The target is the Tat pathway signal protein from Brevundimonas.

Target sequence: MTGGSGGGGGGARQTYIQIGTSTANFSRAGGRRGVLTVETGLDVADTDLHARALQSAPRLRAAYNTVITRVAAGLRGDSPPDVERLARELQAATDQALGRAGARFLLGTVMAF

Starting antibody, with each chain numbered sequentially from its first residue: VH: EVQLVESGGGVVQPGGSLRLSCAVSGFTVSDYFMHWVRQAPGKGLDWVSLINKDSGPTYYADSVKGRFTISRDSSKNSLYLQMNSLRTEDTALYYCAKQRPHDGSLYAAALDIWGQGTMVTVSS VL: DIQMTQSPSSLSASVGDRVTITCRASQSIVKYLNWYQQKPGKAPKLLIYVADRLQSGVPSRFSGSGSGTDFTLTISSLQPEDFATYYCQQHYSGPYTFGPGTKVDIK

Structure prediction before any mutation:
Amino acid sequence: MTGGSGGGGGGARQTYIQIGTSTANFSRAGGRRGVLTVETGLDVADTDLHARALQSAPRLRAAYNTVITRVAAGLRGDSPPDVERLARELQAATDQALGRAGARFLLGTVMAF
Amino acid sequence: EVQLVESGGGVVQPGGSLRLSCAVSGFTVSDYFMHWVRQAPGKGLDWVSLINKDSGPTYYADSVKGRFTISRDSSKNSLYLQMNSLRTEDTALYYCAKQRPHDGSLYAAALDIWGQGTMVTVSS
Amino acid sequence: DIQMTQSPSSLSASVGDRVTITCRASQSIVKYLNWYQQKPGKAPKLLIYVADRLQSGVPSRFSGSGSGTDFTLTISSLQPEDFATYYCQQHYSGPYTFGPGTKVDIK
């Protein structure tokens, strides 16, 4: 690789993992049903952890569904969710599911209707 | 290359129905959140509806809830808006729009590709 | 719903001027705020997302700032092609409301 022709062979490695989109119901003001939708993903620079995260995707989705369901259950009225707290809780769920830190949770689209 | 083309607009009486289509090229419609946004003549932008990627749920502005239905057909790579019980206040240019993907950067769902719009006029 | 307001509703400016447009949300939207440009007879064009991130292909004279409830779009040196209406939009929580728009006209 010291020759550098074509910029080397390592430029195509993807560190981002799309985990998925989760939904959960909650109660709006006036008793109407609301739906919380959260798009989730990871950025994992470490190669070994990246492989582990890919293999753990179903377990990560399940862990995220649990957090998102709990957050939705705590929503009241027309106030939007606390997105910063949600991101922190989802990061914590990531670290717990993988058994270590190093996978950065990336909060995507958050919708509460 | 990437293109959204709306069609199906027209003139209709109050209480009538129209079905708008959005033909998508350059990407697969089911891979992205897709939106309808409208603009009454001389007025601002008014969000109407979205459909989640894959088989996710649909969402509507209160003003159209129960009257409008967003859908897509992956085999035709198209987005639709079925509009029933139309009112004069629904008169607007209707755009379809694609939401930016979740791509590993800091995320905000923004509408990065828009069609040209199709005009719906609801009048007696 | 989260209400969005914009100020001013319109302004007149000369080529080369620094232009500042503000957008205010009725409650905190953190940084989930987009800016769009719309020219007459055209579809809106995304300029800024996440309050301060420049969309690909948008000139660097456009910038965004703010968090919480108060946001600003700045055009550092207005060009002839920048005469348009500018809309903010929150994407923090649905319904994804737009501001009423700010029209920028030639002086």

Everything below, structures and outcomes alike, comes from a structure prediction model and has not been tested by experiment.

### Heavy Asp103 and light Pro95

What if two CDR3 residues at the edge of the contact change together, as heavy D103N + light P95L? This candidate scores below the baseline, which is the starting antibody, so the baseline stays. Heavy Asp103 makes no steady contact with the target, and light Pro95 only grazes target Phe113. With the changes, the model no longer places the complex with confidence. The old contacts are too slight to explain the drop.

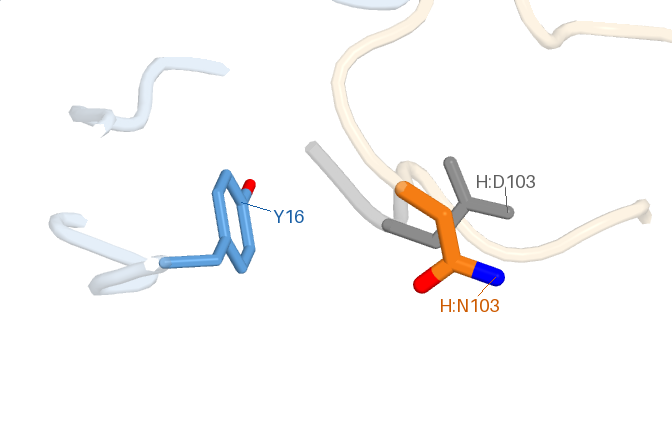
Close-up of heavy D103N near target Tyr16, with the old side chain gray, the new one orange and the target residue blue. These views use one predicted model apiece and draw its polar contacts as dashes; the description keeps to bonds found in a majority of the models.

### Heavy Tyr107 and light Tyr96

Can two CDR3 tyrosines be exchanged, as heavy Y107W + light Y96N? The candidate is predicted to bind worse, and the baseline is kept. Heavy Tyr107 lies against target Leu106, Leu107 and Gly108, while light Tyr96 covers target Met111 and Phe113. Neither replacement gets a reliable placement. One possible reason is that asparagine, smaller and more polar than tyrosine, offers less to the nonpolar Met111 and Phe113.

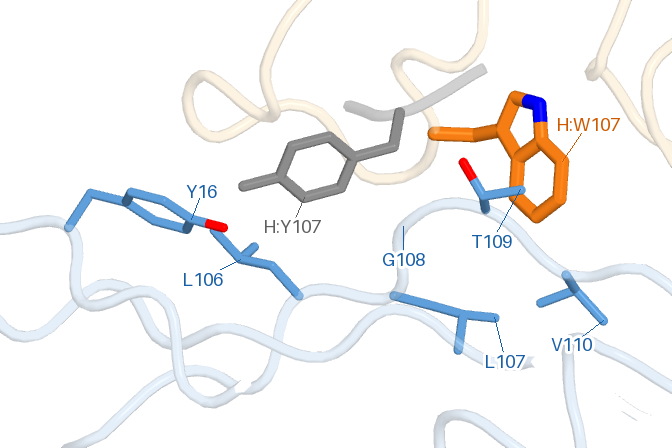
Close-up of heavy Y107W with target Tyr16, Leu106, Leu107, Gly108, Thr109 and Val110.

### Heavy Gly104 and light Gly94

What does a large side chain do where a CDR3 glycine has none, as in heavy G104F + light G94I? The candidate underperforms in silico, and the baseline is unchanged. Heavy Gly104 lightly brushes target Tyr16, Arg104 and Leu106; light Gly94 does the same with target Ala112 and Phe113. The model cannot settle on a pose for the new pair. The added bulk may simply crowd these close approaches.

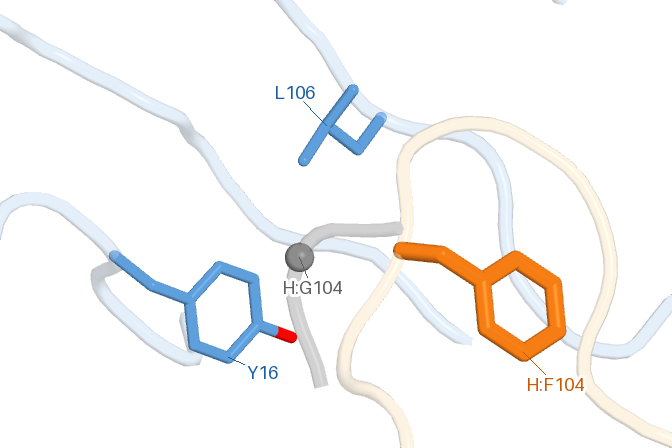
Close-up of heavy G104F, laid onto the earlier design's pose, with target Tyr16 and Leu106.

### Heavy Tyr59 and heavy Tyr107

How much do the tyrosines at heavy 59 (CDR-H2) and 107 (CDR-H3) matter, if they become Y59F + Y107I? The candidate ties with the baseline, which is not replaced. Phe59 gives up the hydrogen bond to target Thr37 but rests on Met111 as well as Phe113. Ile107 keeps Leu107 and loses Leu106 and Gly108, and heavy Leu50 lets go of Phe113. Gains and losses may roughly cancel.

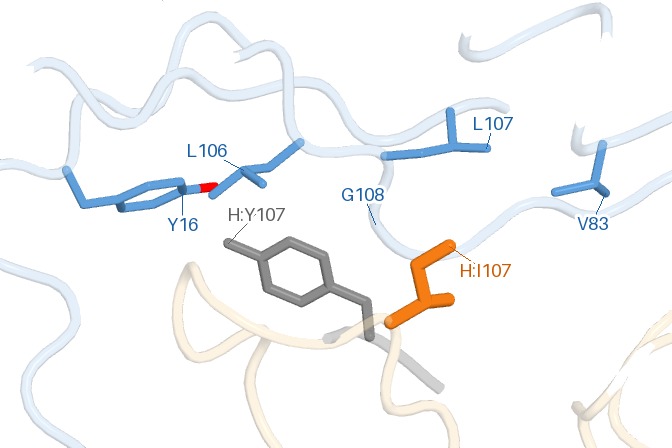
Close-up of heavy Y107I with target Tyr16, Val83, Leu106, Leu107 and Gly108.

### Heavy Asn52, light Val30 and light Ser93

Could larger or charged side chains serve at three CDR positions, as heavy N52Y + light V30E + light S93R? This candidate scores below the baseline, which remains in place. Before the change, heavy Asn52 just reaches target Thr37, light Val30 just reaches target Glu84, and light Ser93 hydrogen-bonds to the backbone of target Ala112. Afterward no dependable pose emerges. Glu30 would put a negative charge near the negative Glu84, which may contribute.

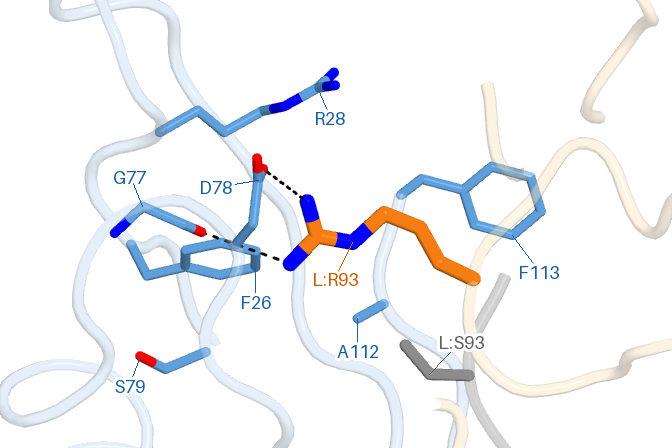
Close-up of light S93R with target Phe26, Arg28, Gly77, Asp78, Ser79, Ala112 and Phe113.

### Heavy Asn52 and light Ser93, nonpolar

What if two of those positions turn nonpolar instead, as heavy N52V + light S93L? The candidate outperforms the baseline in silico and becomes the new baseline. The binding pose shifts. Val52 now sits firmly against target Thr37, and Leu93 trades serine's hydrogen bond for contact with target Arg28, Asp78, Ala112 and Phe113. The extra nonpolar contact may help, though the pair cannot show which change matters more.

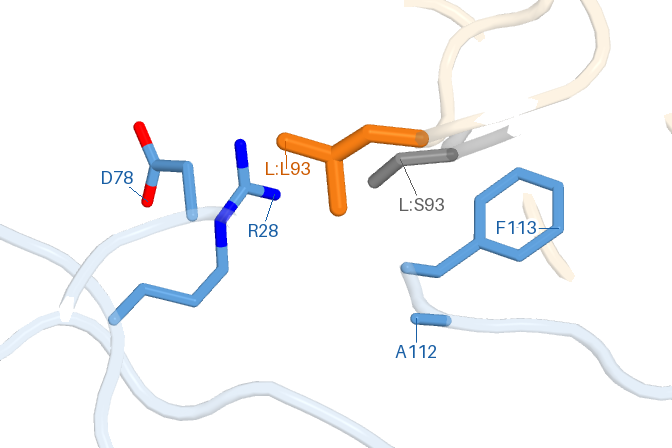
Close-up of light S93L, with the old binder laid onto the new pose, and target Arg28, Asp78, Ala112 and Phe113.

### Light Gly94 and light Tyr96

Can CDR-L3 take a stiffer, less aromatic form, as light G94P + light Y96I? It is predicted to bind worse, so the Val52 and Leu93 baseline carries on. Pro94 touches target Met111 and Ala112 but loses glycine's backbone-to-backbone hydrogen bond with Ala112. Ile96 has no steady contact where Tyr96 covered Met111 and Phe113. The pose shifts, and heavy Phe33, Leu50 and Lys53 each lose a contact, while heavy Pro57 gains target Thr23 and Val35. Losing the tyrosine ring may be part of the cost.

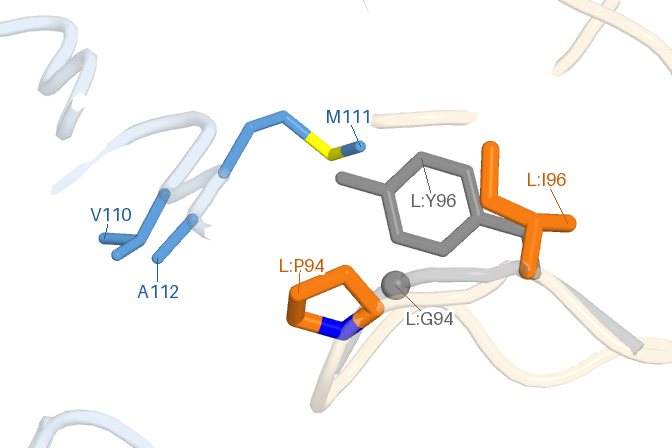
Close-up of light G94P + light Y96I, with the old binder laid onto the new pose, and target Val110, Met111 and Ala112.

### Heavy Phe33 and heavy Tyr59

Will smaller nonpolar residues do in place of two aromatic ones, as heavy F33L + heavy Y59V? The candidate scores below the baseline, which stands. In CDR-H1, Phe33 spans target Thr37, Thr109 and Met111; Leu33 keeps only Met111. In CDR-H2, Val59 keeps Phe113 but loses Val35 and the hydrogen bond to Thr37. The shorter, ringless side chains probably cover less of the target.

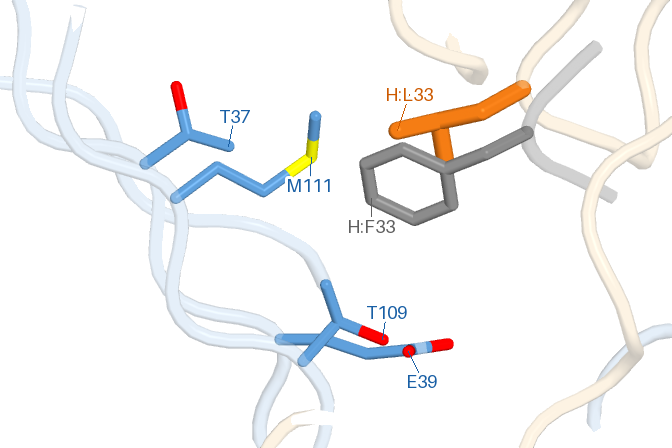
Close-up of heavy F33L with target Thr37, Glu39, Thr109 and Met111.

### Heavy Phe33, Lys53 and Tyr59

What if three heavy-chain contacts are replaced at once, as F33G + K53S + Y59D? The candidate falls far below the baseline, which is retained. Besides the contacts of Phe33 and Tyr59, this removes Lys53, whose positive charge forms a salt bridge with target Glu39. No trustworthy pose remains. Serine cannot replace that charge pairing, a likely part of the loss, but the three changes cannot be separated.

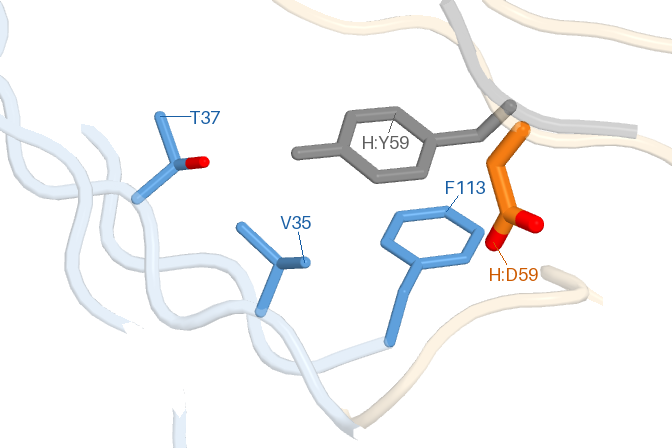
Close-up of heavy Y59D, laid onto the earlier design's pose, with target Val35, Thr37 and Phe113.

### Heavy Phe33 and light Gly94

Does valine suit heavy 33, and lysine light 94, in F33V + G94K? The prediction is much worse than the baseline, which holds. Phe33 has its three target contacts to lose, and Gly94 its backbone hydrogen bond with target Ala112. The model finds no convincing placement for either replacement. Valine is smaller than phenylalanine and has no ring, so it may fill the space near Met111 less well.

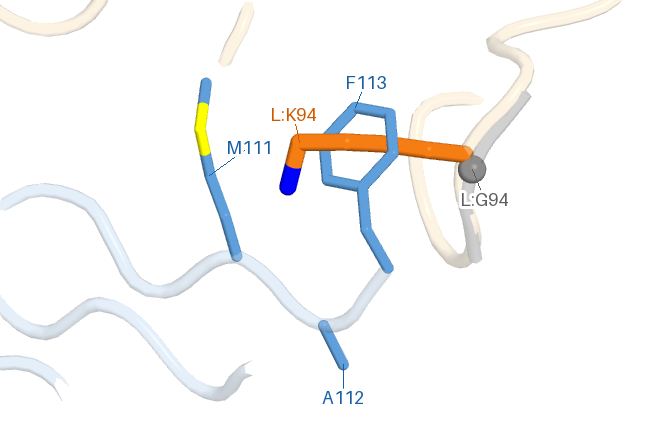
Close-up of light G94K, laid onto the earlier design's pose, with target Met111, Ala112 and Phe113.

### Heavy His102 and light Leu93

Can the CDR3 loops use a small polar residue and a histidine, as heavy H102T + light L93H? This candidate underperforms the baseline, which is kept. Thr102 gains target Tyr16 and a hydrogen bond to Glu39, but gives up Gly108 and the hydrogen bond to the backbone of Leu107. His93 touches Pro80 and Ala112 and bonds to the backbone of Ala112, while losing Arg28, Asp78 and Phe113. The pose shifts too. The lost bond to Leu107 may matter, but new bonds offset it on paper.

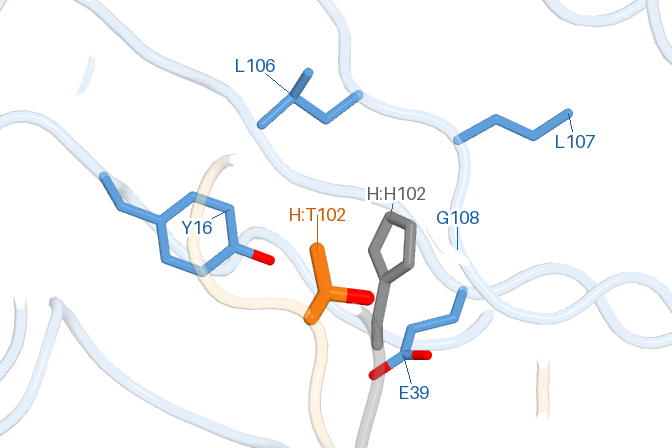
Close-up of heavy H102T with target Tyr16, Glu39, Leu106, Leu107 and Gly108.

### Heavy Leu50, light Leu93 and light Pro95

What if CDR-H2 shrinks while CDR-L3 grows, as heavy L50A + light L93F + light P95L? The candidate is predicted to bind better and becomes the new baseline. The pose shifts: Ala50 barely reaches target Met111, Phe93 moves onto target Ser79 and Pro80, and Leu95 settles against Phe113. Heavy Pro57 gains Thr23 and Val35. The larger nonpolar light-chain residues may help, but no single change can be credited.

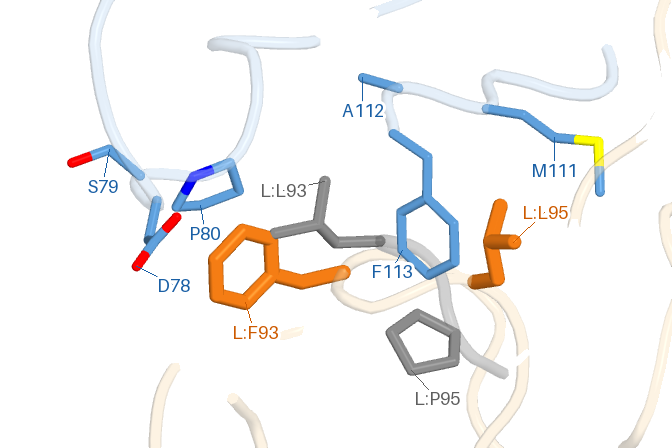
Close-up of light L93F + light P95L, with the old binder laid onto the new pose, and target Asp78, Ser79, Pro80, Met111, Ala112 and Phe113.

### Heavy His102 and heavy Tyr107

Can glutamine stand in at two CDR-H3 positions, as heavy H102Q + heavy Y107Q? The candidate scores above the baseline and replaces it. Gln102 stays against target Tyr16 and Leu106 and hydrogen-bonds to the backbone of Leu107, though it loses contact with Glu39 and Gly108. Gln107 keeps Gly108 and Thr109 but not tyrosine's hydrogen bond to the backbone of Val110. Elsewhere, heavy Phe33 gains Glu39 and heavy Tyr59 gains Ala112. These modest trades do not clearly explain the improvement.

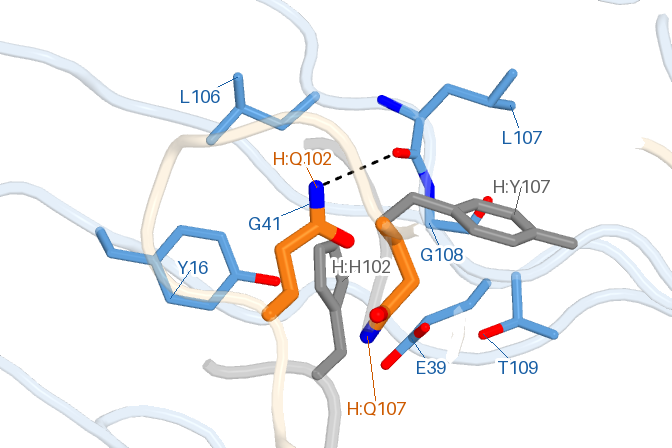
Close-up of heavy H102Q + heavy Y107Q with target Tyr16, Glu39, Gly41, Leu106, Leu107, Gly108 and Thr109.

### Heavy Tyr59, heavy Leu106 and light Tyr96

What follows from heavy Y59L + heavy L106F + light Y96F? The candidate is predicted to bind far worse, and the baseline stays. Leu59 keeps target Met111 and Phe113 but loses Thr37, Ala112 and the hydrogen bonds to Thr37 and the backbone of Val35. Phe106 gains Ala87 and Leu107, where leucine had no steady contact. Phe96 trades Met111 for a faint touch on Phe113. Leucine lacks both the ring and the hydroxyl of Tyr59, a plausible part of the cost.

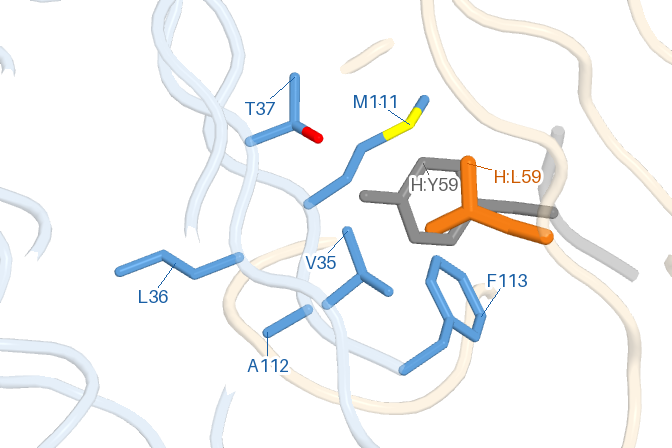
Close-up of heavy Y59L with target Val35, Leu36, Thr37, Met111, Ala112 and Phe113.

### Light Tyr92 and light Phe93

Are the tyrosine hydroxyl and the neighboring ring needed in CDR-L3, or will light Y92F + light F93K do? The candidate scores level with the baseline, which is not replaced. Phe92 still rests on target Val83, as Tyr92 does. Lys93 leaves Pro80, Pro81, Val110 and Ala112 for Val83. Since Tyr92's hydroxyl makes no hydrogen bond to the target in this baseline, its removal may cost little.

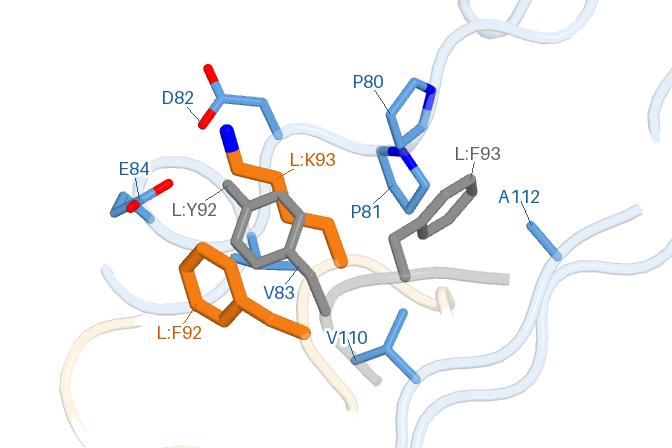
Close-up of light F93K + light Y92F with target Pro80, Pro81, Asp82, Val83, Glu84, Val110 and Ala112.

### The best design

The overall best is the candidate with heavy H102Q + heavy Y107Q, built on the earlier gains. Against the starting antibody it carries heavy L50A, N52V, H102Q and Y107Q, and light S93F and P95L. It scores far above the start, and its modelled interface is confident.

Best design: VH: EVQLVESGGGVVQPGGSLRLSCAVSGFTVSDYFMHWVRQAPGKGLDWVSAIVKDSGPTYYADSVKGRFTISRDSSKNSLYLQMNSLRTEDTALYYCAKQRPQDGSLQAAALDIWGQGTMVTVSS VL: DIQMTQSPSSLSASVGDRVTITCRASQSIVKYLNWYQQKPGKAPKLLIYVADRLQSGVPSRFSGSGSGTDFTLTISSLQPEDFATYYCQQHYFGLYTFGPGTKVDIK

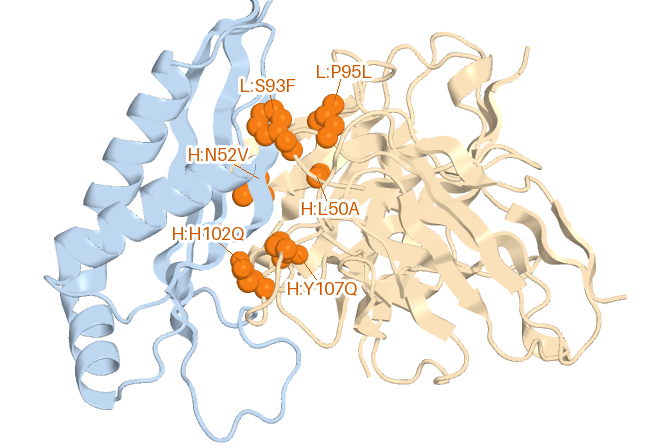
The whole final complex, with the target pale blue, the binder pale orange and the side chains that differ from the start shown as orange spheres.

### What this target wants from a binder

Every candidate combines changes, so these lessons are what the predictions favor, not proof for any one position.

On the heavy chain, they favor aromatic residues at 33 and 59, against the target's Thr37 and Met111. Leucine, valine and glycine at 33 appear only in losing groups, as do valine, aspartate and leucine at 59; phenylalanine at 59 appears in a tie. Keep a positive charge at 53 to face Glu39. At 52, compact valine appears in a winner and bulky tyrosine in a loser. Glutamine at 102 and 107 looks favorable as a pair.

On the light chain, keep Gly94 and Tyr96, since every replacement tried sits in a losing group. Position 93 leans toward nonpolar leucine or phenylalanine; lysine ties, while arginine and histidine fall in losing groups. Leucine at 95 appears in both a loser and a winner, so its value seems to depend on its surroundings.

Avoid bulk at the close-fitting glycines, the loss of aromatic rings facing Met111 and Phe113, and, more tentatively, negative charge near Glu84.